Designing a nanobody against an acidic, greasy bacterial protein surface

How does a binder hold a surface that is oily in one spot and strongly acidic in the next? This site sets that problem: aromatic, aliphatic and proline side chains lie among many aspartates and glutamates. Greasy contacts need close-fitting nonpolar groups, while the acids favor positive charge and punish negative charge.

The target is a bacterial AbrB/MazE/SpoVT family DNA-binding domain-containing protein, and the binder is a nanobody. All structures and binding outcomes here are computed; none has been measured. Each variant is built from the parent, meaning the best design so far, and its edits are kept only if it is predicted to beat that parent. Residues are numbered sequentially along each chain, not by an antibody scheme.

Target sequence: MKIKRTSMLSGKERTMDLPVTDEQFAKFEAGALIQDAFPNLTDSQREFILTGSTDDEWDEAFGDEDEDDFEPIDGDIPAF
Starting binder sequence: EVQLVESGGGLVQAGGSLRLSCVASGINVEFAILAWYRQPPGNERDWVATIGFLIAKYADSVKGRFTVSRDNAKNTLYLQMNSLEPEDTATYYCWDLERKIWGQGTLVTVSS

Co-folded model of the target and the binder:
Amino acid sequence: MKIKRTSMLSGKERTMDLPVTDEQFAKFEAGALIQDAFPNLTDSQREFILTGSTDDEWDEAFGDEDEDDFEPIDGDIPAF
Amino acid sequence: EVQLVESGGGLVQAGGSLRLSCVASGINVEFAILAWYRQPPGNERDWVATIGFLIAKYADSVKGRFTVSRDNAKNTLYLQMNSLEPEDTATYYCWDLERKIWGQGTLVTVSS
């Protein structure tokens, strides 16, 4: 499914093809936590849904070649 | 207006630990992309870590030693620094990416 977002990092419109369904989005929009609605996504893919930022944008903005080196945050997750 | 105020810096011996705090006002840290930078004496400001909504990214020089986190109830960003080295000596700043606002910095000195 193609997902389009405005990136909080760049202000540019970004599109990603994510392995998600309309049923998963309906569950998320009904108030499920993002990790419960999209258990098959990585934290980076979930970040794209929330902020519109891509791994490439993170690597470009925060100057580092290790694009696979993202870590989950510790503590509270924003509610949507 | 938005303000960021760093604290928790000081003198520490190599191998030691410190936790830095960045207290925000005028924004919610829960819904912000925030970063830590550092400026070693006589050098330019270097990126240390960034926290998004669900992910964090670290400079290679601090990976495995530093952890960025937030406490939404206190509207505060943290940097937990472990296994400190003399090369970590710098003024540490928090940064709001969207609003392009710096804090005033907190000095960390690591002695051998």
């Amino acid at each position: 499914m193609k997902i389009k977002r405005t990136s909080m990092l760049s202000g540019k419109e970004r599109t990603m093809d994510l392995p998600v369904t309309d049923e998963q989005f309906a569950k998320f929009e009904a108030g499920a936590l993002i990790q419960d609605a999209f258990p098959n996504l990585t934290d980076s893919q979930r970040e794209f849904i929330l902020t519109g930022s891509t791994d490439d944008e993170w690597d470009e903005a925060f100057g580092d070649e290790d694009e696979d080196d993202f870590e989950p945050i510790d503590g509270d997750i924003p509610a949507f | 207006e938005v303000q960021l105020v760093e604290s928790g810096g000081g003198l520490v011996q190599a191998g030691g630990s410190l936790r830095l705090s960045c207290v925000a006002s005028g924004i919610n840290v829960e819904f912000a992309i925030l970063a830590w930078y550092r400026q070693p004496p006589g050098n330019e400001r270097d990126w240390v870590a960034t926290i998004g909504f669900l992910i964090a990214k670290y400079a290679d020089s601090v990976k495995g030693r530093f952890t960025v986190s937030r406490d939404n109830a206190k509207n505060t960003l943290y940097l937990q620094m472990n296994s400190l080295e003399p090369e970590d000596t710098a003024t540490y700043y928090c940064w709001d990416l969207e609003r392009k606002i710096w804090g005033q910095g907190t000095l960390v000195t690591v002695s051998s």

1. Q: Binder Ile33, in CDR1, packs against target Met8, Leu9 and Thr51. What happens with the edit isoleucine 33 to serine?
A: The variant is predicted to destabilize the complex severely, and the parent stays. The model finds no placement it can trust, so no new contacts can be read. Serine is small and polar, and probably fills a greasy spot poorly.

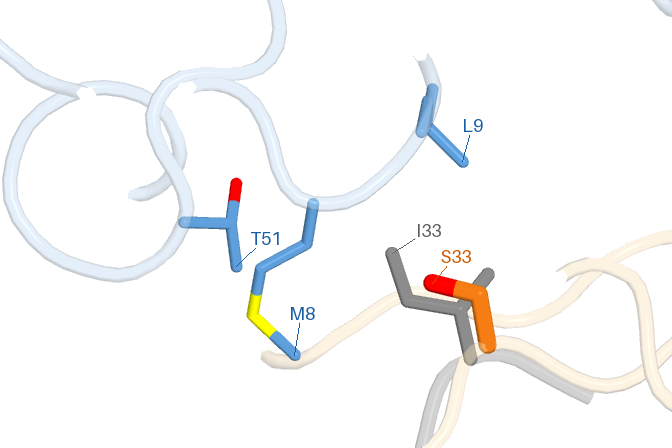
Isoleucine 33 to serine, with the old side chain gray, the new one orange and target Met8, Leu9 and Thr51 blue. Throughout, dashed lines are the polar contacts of just the one model drawn; the discussion ignores those that don't recur across predictions.

2. Q: What if the same position takes a charge, isoleucine 33 to lysine, along with leucine 97 to phenylalanine in CDR3? Leu97 touches target Leu9 and Phe62.
A: Predicted affinity is far lower, and neither edit is kept. The binding pose is too uncertain to interpret. A charged lysine among nonpolar neighbors is a likely problem, but the pair cannot be separated.

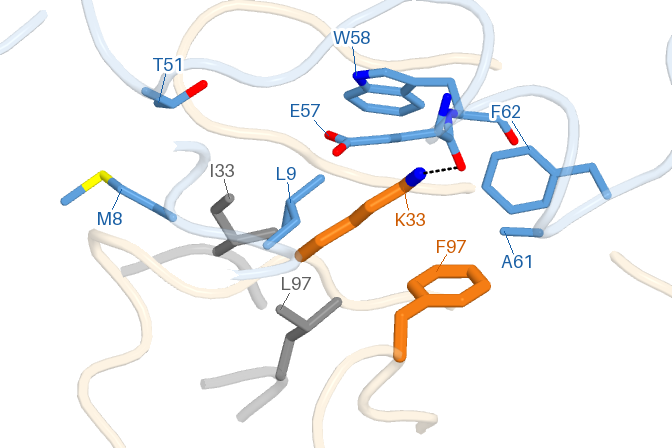
Isoleucine 33 to lysine and leucine 97 to phenylalanine, near target Met8, Leu9, Trp58 and Phe62.

3. Q: Phe53, in CDR2, packs on target Met8, Leu50, Thr51, Pro78 and Phe80, while its backbone hydrogen-bonds to Glu47. How much does the ring matter in phenylalanine 53 to alanine?
A: The modelled interaction gets plainly weaker, so the parent is unchanged. Ala53 keeps the backbone bond but packs only on Leu50. The pose shifts, and binder Glu30 and Phe31 both lose target Pro78. Alanine is probably too small to fill this space.

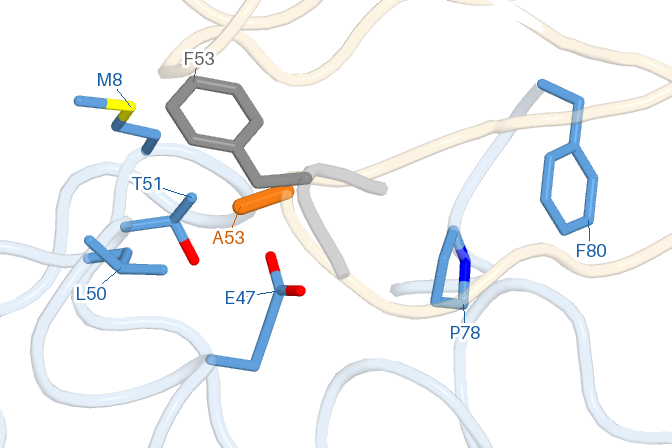
Phenylalanine 53 to alanine, with target Met8, Glu47, Leu50, Thr51, Pro78 and Phe80.

4. Q: Three edits come together: glutamate 30 to isoleucine, isoleucine 55 to asparagine and leucine 97 to valine. Glu30 packs on target Pro78; Ile55 packs on Asp43, Glu47, Trp58 and Phe70, with a backbone bond to Glu47; Leu97 meets Leu9 and Phe62. Do they help?
A: They are predicted to be very harmful as a set, and all three are dropped. No dependable pose emerges. Polar Asn55 may suit its partly greasy surroundings less well than isoleucine, though the blame cannot be assigned.

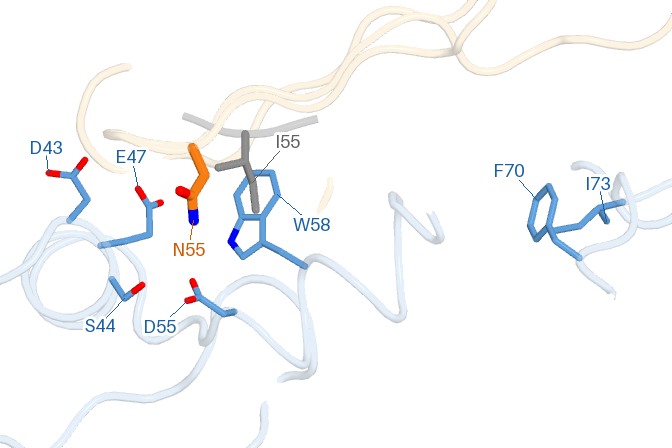
Isoleucine 55 to asparagine, near target Asp43, Glu47, Trp58 and Phe70.

5. Q: Can a different greasy shape at 33 work beside smaller groups elsewhere? The edits are isoleucine 33 to leucine, phenylalanine 53 to serine and tyrosine 58 to alanine; Tyr58 packs on target Glu71.
A: This variant is predicted to bind more weakly, and the parent remains. Leu33 keeps its three contacts and adds target Trp58, but Ser53 packs only on Leu50 besides its backbone bond to Glu47, and Ala58 has no steady contact. The pose moves as well. Lost bulk at 53 and 58 is a plausible cause.

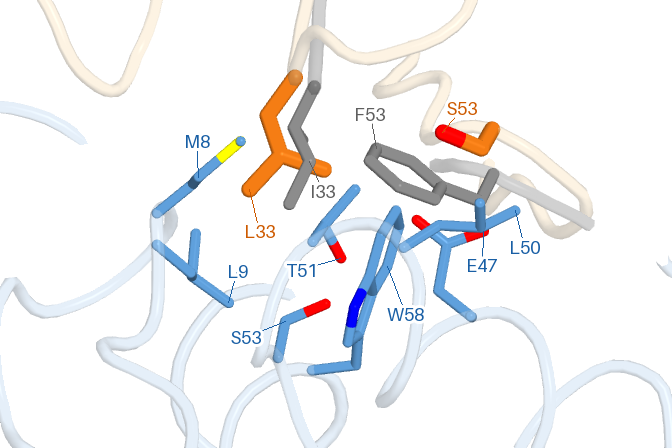
Phenylalanine 53 to serine and isoleucine 33 to leucine, the old binder laid onto the new pose, near target Met8, Leu9, Leu50, Thr51 and Trp58.

6. Q: Ile55 combines side-chain packing with a backbone hydrogen bond to target Glu47. Can isoleucine 55 to proline serve instead?
A: No: the edit alone is predicted to destabilize the complex by a wide margin, and it is not carried forward. The model offers no reliable arrangement. Proline's ring stiffens the backbone, which may upset a loop that relies on backbone bonds.

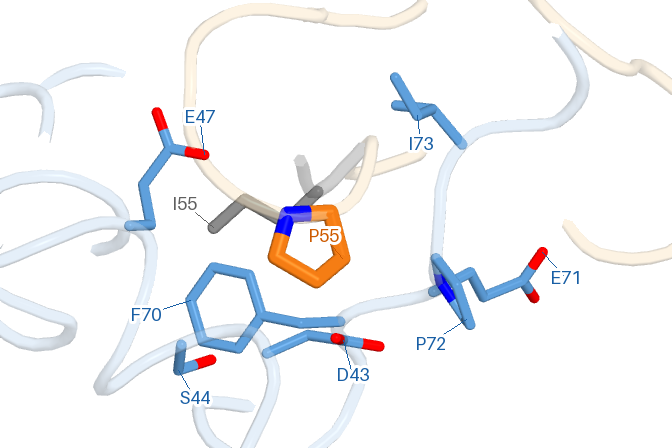
Isoleucine 55 to proline, the variant laid onto the parent's pose, with target Asp43, Glu47, Phe70 and Glu71.

7. Q: Leu54, also in CDR2, packs on target Ile34, Arg46, Leu50 and Ile77, and its backbone bonds to Glu47 and Ile73. What does leucine 54 to valine do?
A: Here the variant is predicted to bind more tightly, so Val54 joins the parent. Both backbone partners remain. The side chain now packs on target Asp43, Arg46 and Glu47, and binder Lys57 gains packing on Asp59. Valine's smaller size may fit better, but the contacts alone do not prove it.

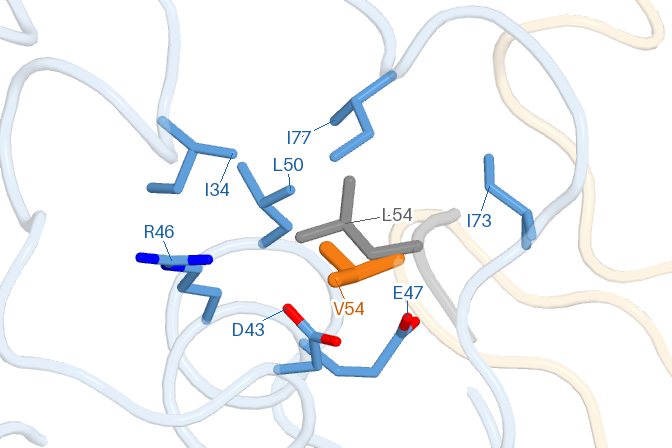
Leucine 54 to valine, with target Ile34, Asp43, Arg46, Glu47, Leu50, Ile73 and Ile77.

8. Q: In this parent, Phe31 packs on target Pro78 and Phe80. Lys57 packs on Trp58, Asp59, Phe62 and Phe70 and forms a salt bridge with Asp59. What follows from phenylalanine 31 to methionine with lysine 57 to phenylalanine?
A: The pair is predicted to be harmful, and strongly so; the parent holds. Its pose cannot be trusted. Phenylalanine cannot replace lysine's charge beside an acid, a likely cost, though Met31 may contribute.

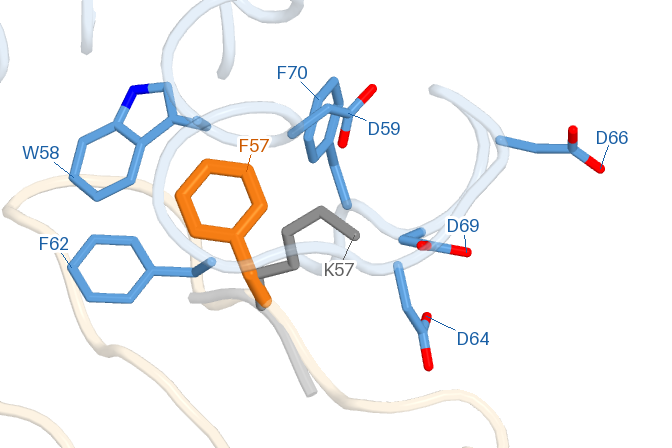
Lysine 57 to phenylalanine, near target Trp58, Asp59, Phe62 and Phe70.

9. Q: Suppose the positive charge is kept, with lysine 57 to arginine as the only edit. Is that enough?
A: Apparently not, since predicted affinity is lower and Lys57 stays. Arg57 retains the salt bridge with target Asp59 and packs on Trp58, Asp59 and Phe70, but loses Phe62. Charge is preserved, so arginine's different size and shape may be at fault.

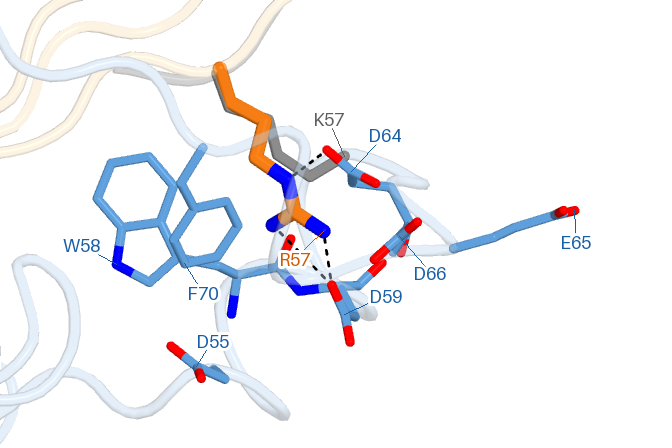
Lysine 57 to arginine, with target Trp58, Asp59 and Phe70 among the residues shown.

10. Q: Next come alanine 32 to serine, at a position with no steady target contact, and leucine 97 to asparagine, where leucine packs on target Leu9 and Phe62. Does a polar group at 97 pay?
A: Together the edits are predicted to be helpful, and both enter the parent. Asn97 keeps Phe62 but not Leu9, and the side chain of binder Glu30 gains a hydrogen bond to the backbone of target Ala79. That bond may help; the separate effects of Ser32 and Asn97 are unknown.

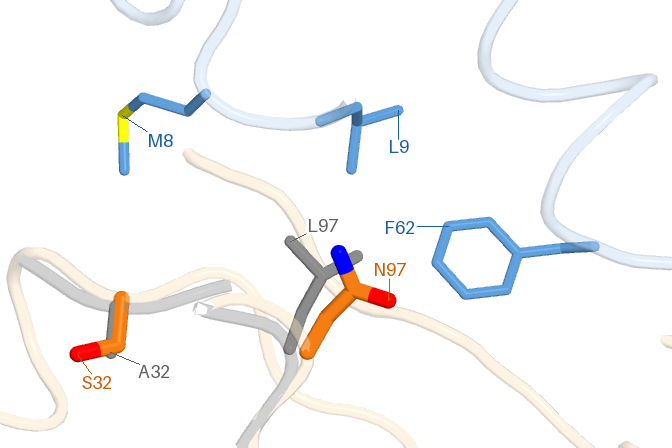
Leucine 97 to asparagine and alanine 32 to serine, near target Met8, Leu9 and Phe62.

11. Q: What do a hydroxyl and a new charge bring, in phenylalanine 53 to tyrosine with asparagine 97 to arginine? Phe53 still has its original contacts, and Asn97 packs on target Phe62.
A: The modelled interaction gets weaker, and the parent is retained. Tyr53 repeats every contact of Phe53, while Arg97 keeps Phe62 and its side chain hydrogen-bonds to the backbone of target Leu9. The extra bond does not rescue the variant. Binder Asp71 now sits near target Asp76, where like charges may repel.

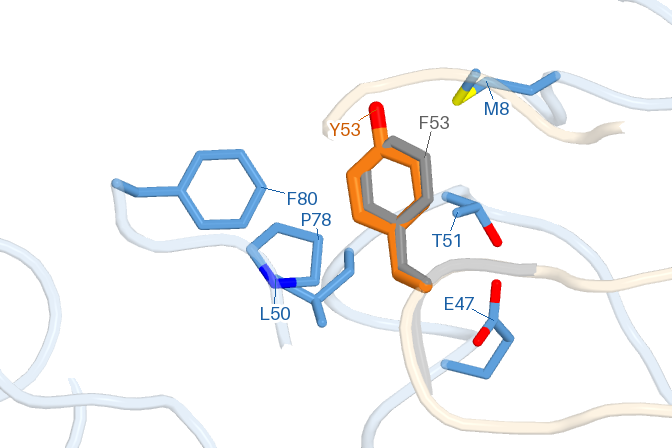
Phenylalanine 53 to tyrosine, with target Met8, Glu47, Leu50, Thr51, Pro78 and Phe80.

12. Q: Does tyrosine fare differently with another partner? The edits are phenylalanine 53 to tyrosine and isoleucine 55 to valine, at the position that packs on target Asp43, Glu47, Trp58 and Phe70.
A: This variant too is predicted to destabilize the complex, and neither edit is kept. Both new residues reproduce the old contacts, including their backbone bonds to Glu47, so the direct contacts do not explain the loss. Tyrosine's polar hydroxyl in a greasy pocket is one possibility.

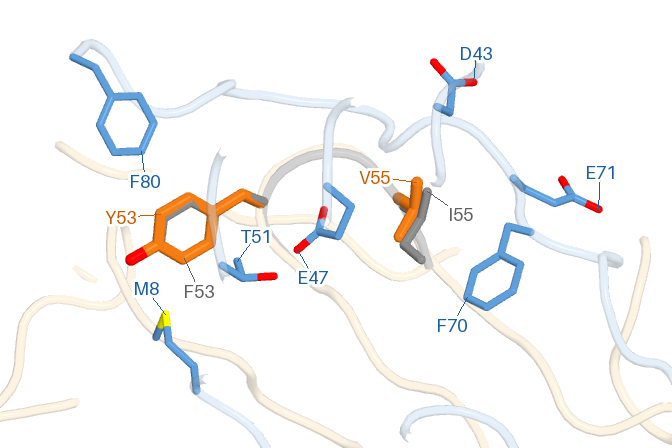
Phenylalanine 53 to tyrosine and isoleucine 55 to valine, near target Met8, Glu47, Thr51, Phe70 and Phe80.

13. Q: Val54 now packs on target Asp43, Arg46, Glu47 and Ile77. What if it becomes larger and its neighbor acidic, through valine 54 to phenylalanine and isoleucine 55 to glutamate?
A: The complex is predicted to bind much more weakly, so the parent stands. Phe54 gains Ile34 and Leu50 and keeps its backbone bonds. Glu55 hydrogen-bonds to target Ser44 but lies near Glu47 and Asp55. Repulsion between negative charges is the likeliest reason, though Phe54 is not cleared.

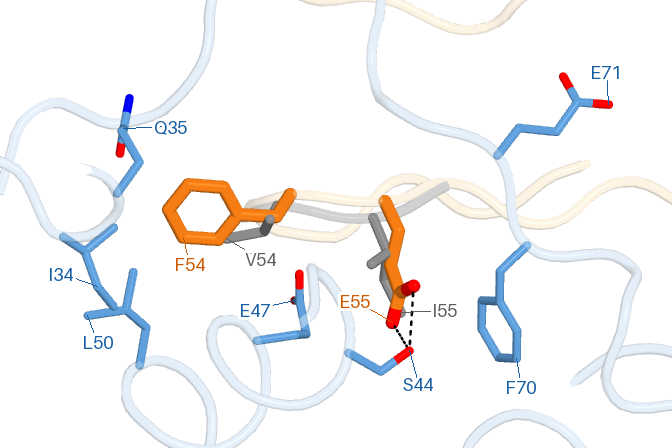
Valine 54 to phenylalanine and isoleucine 55 to glutamate, with target Ile34, Ser44, Glu47, Leu50 and Phe70.

14. Q: Can bulk be added at three places? Threonine 50 to tryptophan replaces a residue touching target Trp58 and Phe62; alanine 56 to histidine changes one whose backbone bonds to the backbone of Glu71; asparagine 97 to methionine alters the contact with Phe62.
A: As a group these edits are predicted to be severely harmful, and none survives. The model cannot settle the pose. Crowding is a reasonable guess because all three side chains are larger, but no single culprit is shown.

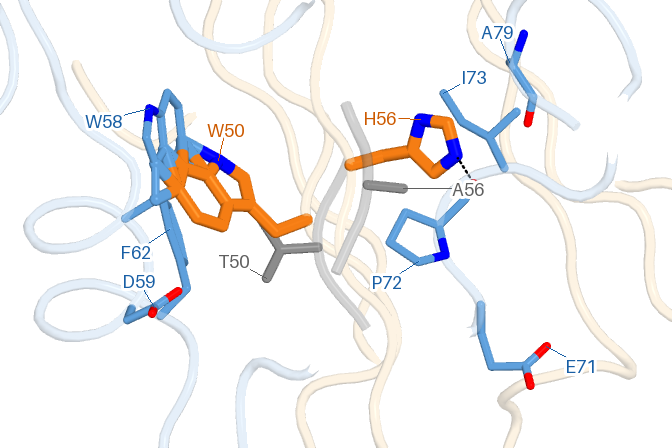
Threonine 50 to tryptophan and alanine 56 to histidine, near target Trp58, Phe62 and Glu71.

15. Q: Phe31 packs on target Pro78, Ala79 and Phe80; Phe53 has its familiar five packing partners; Arg99 has no steady contact. What results from phenylalanine 31 to tyrosine, phenylalanine 53 to leucine and arginine 99 to serine?
A: Predicted affinity is higher, and all three edits are carried forward. Tyr31 keeps Pro78 and Phe80, and its side chain hydrogen-bonds to the backbone of target Ala79. Leu53 gives up Met8 but keeps the other contacts and the backbone bond. Asn97 also gains a side-chain bond to the backbone of target Met8. These added polar bonds may help, but credit stays shared.

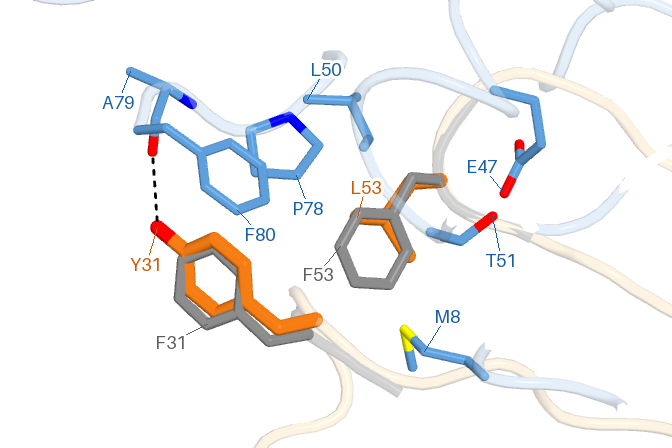
Phenylalanine 53 to leucine and phenylalanine 31 to tyrosine, with target Met8, Leu50, Thr51, Pro78, Ala79 and Phe80.

16. Q: What if leucine 53 to phenylalanine restores the ring, beside threonine 50 to asparagine and isoleucine 55 to proline? Leu53 packs on target Leu50, Thr51, Pro78 and Phe80; Thr50 and Ile55 keep the contacts already described.
A: The variant is predicted to be far weaker, and the parent is unchanged. Again no believable pose appears. Proline 55 is the leading suspect, having done similar predicted damage alone, but the other two edits are not exonerated.

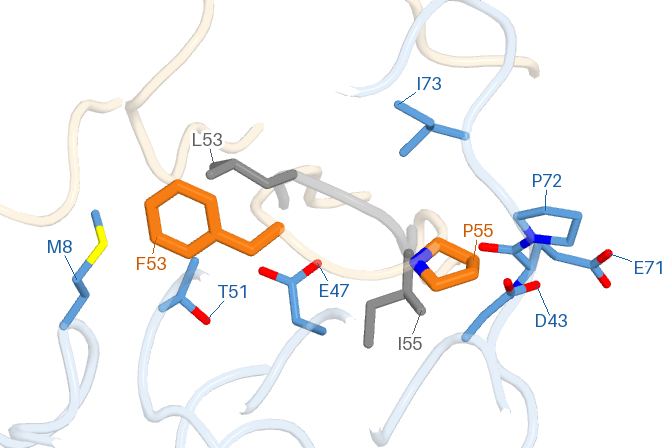
Leucine 53 to phenylalanine and isoleucine 55 to proline, the variant laid onto the parent's pose, near target Met8, Glu47, Thr51 and Glu71.

The best design is therefore the variant from question 15, carrying Tyr31, Ser32, Leu53, Val54, Asn97 and Ser99. It is predicted to bind far more tightly than the starting design.

Final binder sequence: EVQLVESGGGLVQAGGSLRLSCVASGINVEYSILAWYRQPPGNERDWVATIGLVIAKYADSVKGRFTVSRDNAKNTLYLQMNSLEPEDTATYYCWDNESKIWGQGTLVTVSS

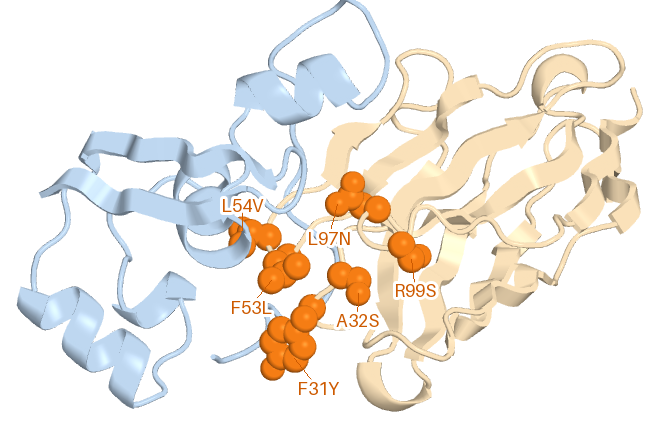
The whole final complex, target pale blue and binder pale orange, with side chains that differ from the start as orange spheres.

Q: What does this target want from a binder?
A: The predictions favor a greasy CDR2 core with well-placed polar and positive groups around it. Position 33 favors isoleucine: serine fails alone, and lysine and leucine appear only in losing groups. Position 53 needs nonpolar bulk, since alanine alone is too little; leucine belongs to a winning trio, while tyrosine loses in both pairings. Valine at 54 is the clearest gain, because it was tested alone.

Isoleucine at 55 is best left in place. Proline there is harmful alone, and asparagine, valine and glutamate all sit in losing combinations. Lysine at 57 suits target Asp59, and even arginine is predicted to be worse. At the edges, tyrosine 31 and asparagine 97 can reach the target's backbone, though each arrived with other edits. Avoid new negative charge near target Glu47 and Asp55, stiffening at 55, and small or polar replacements in the greasy core.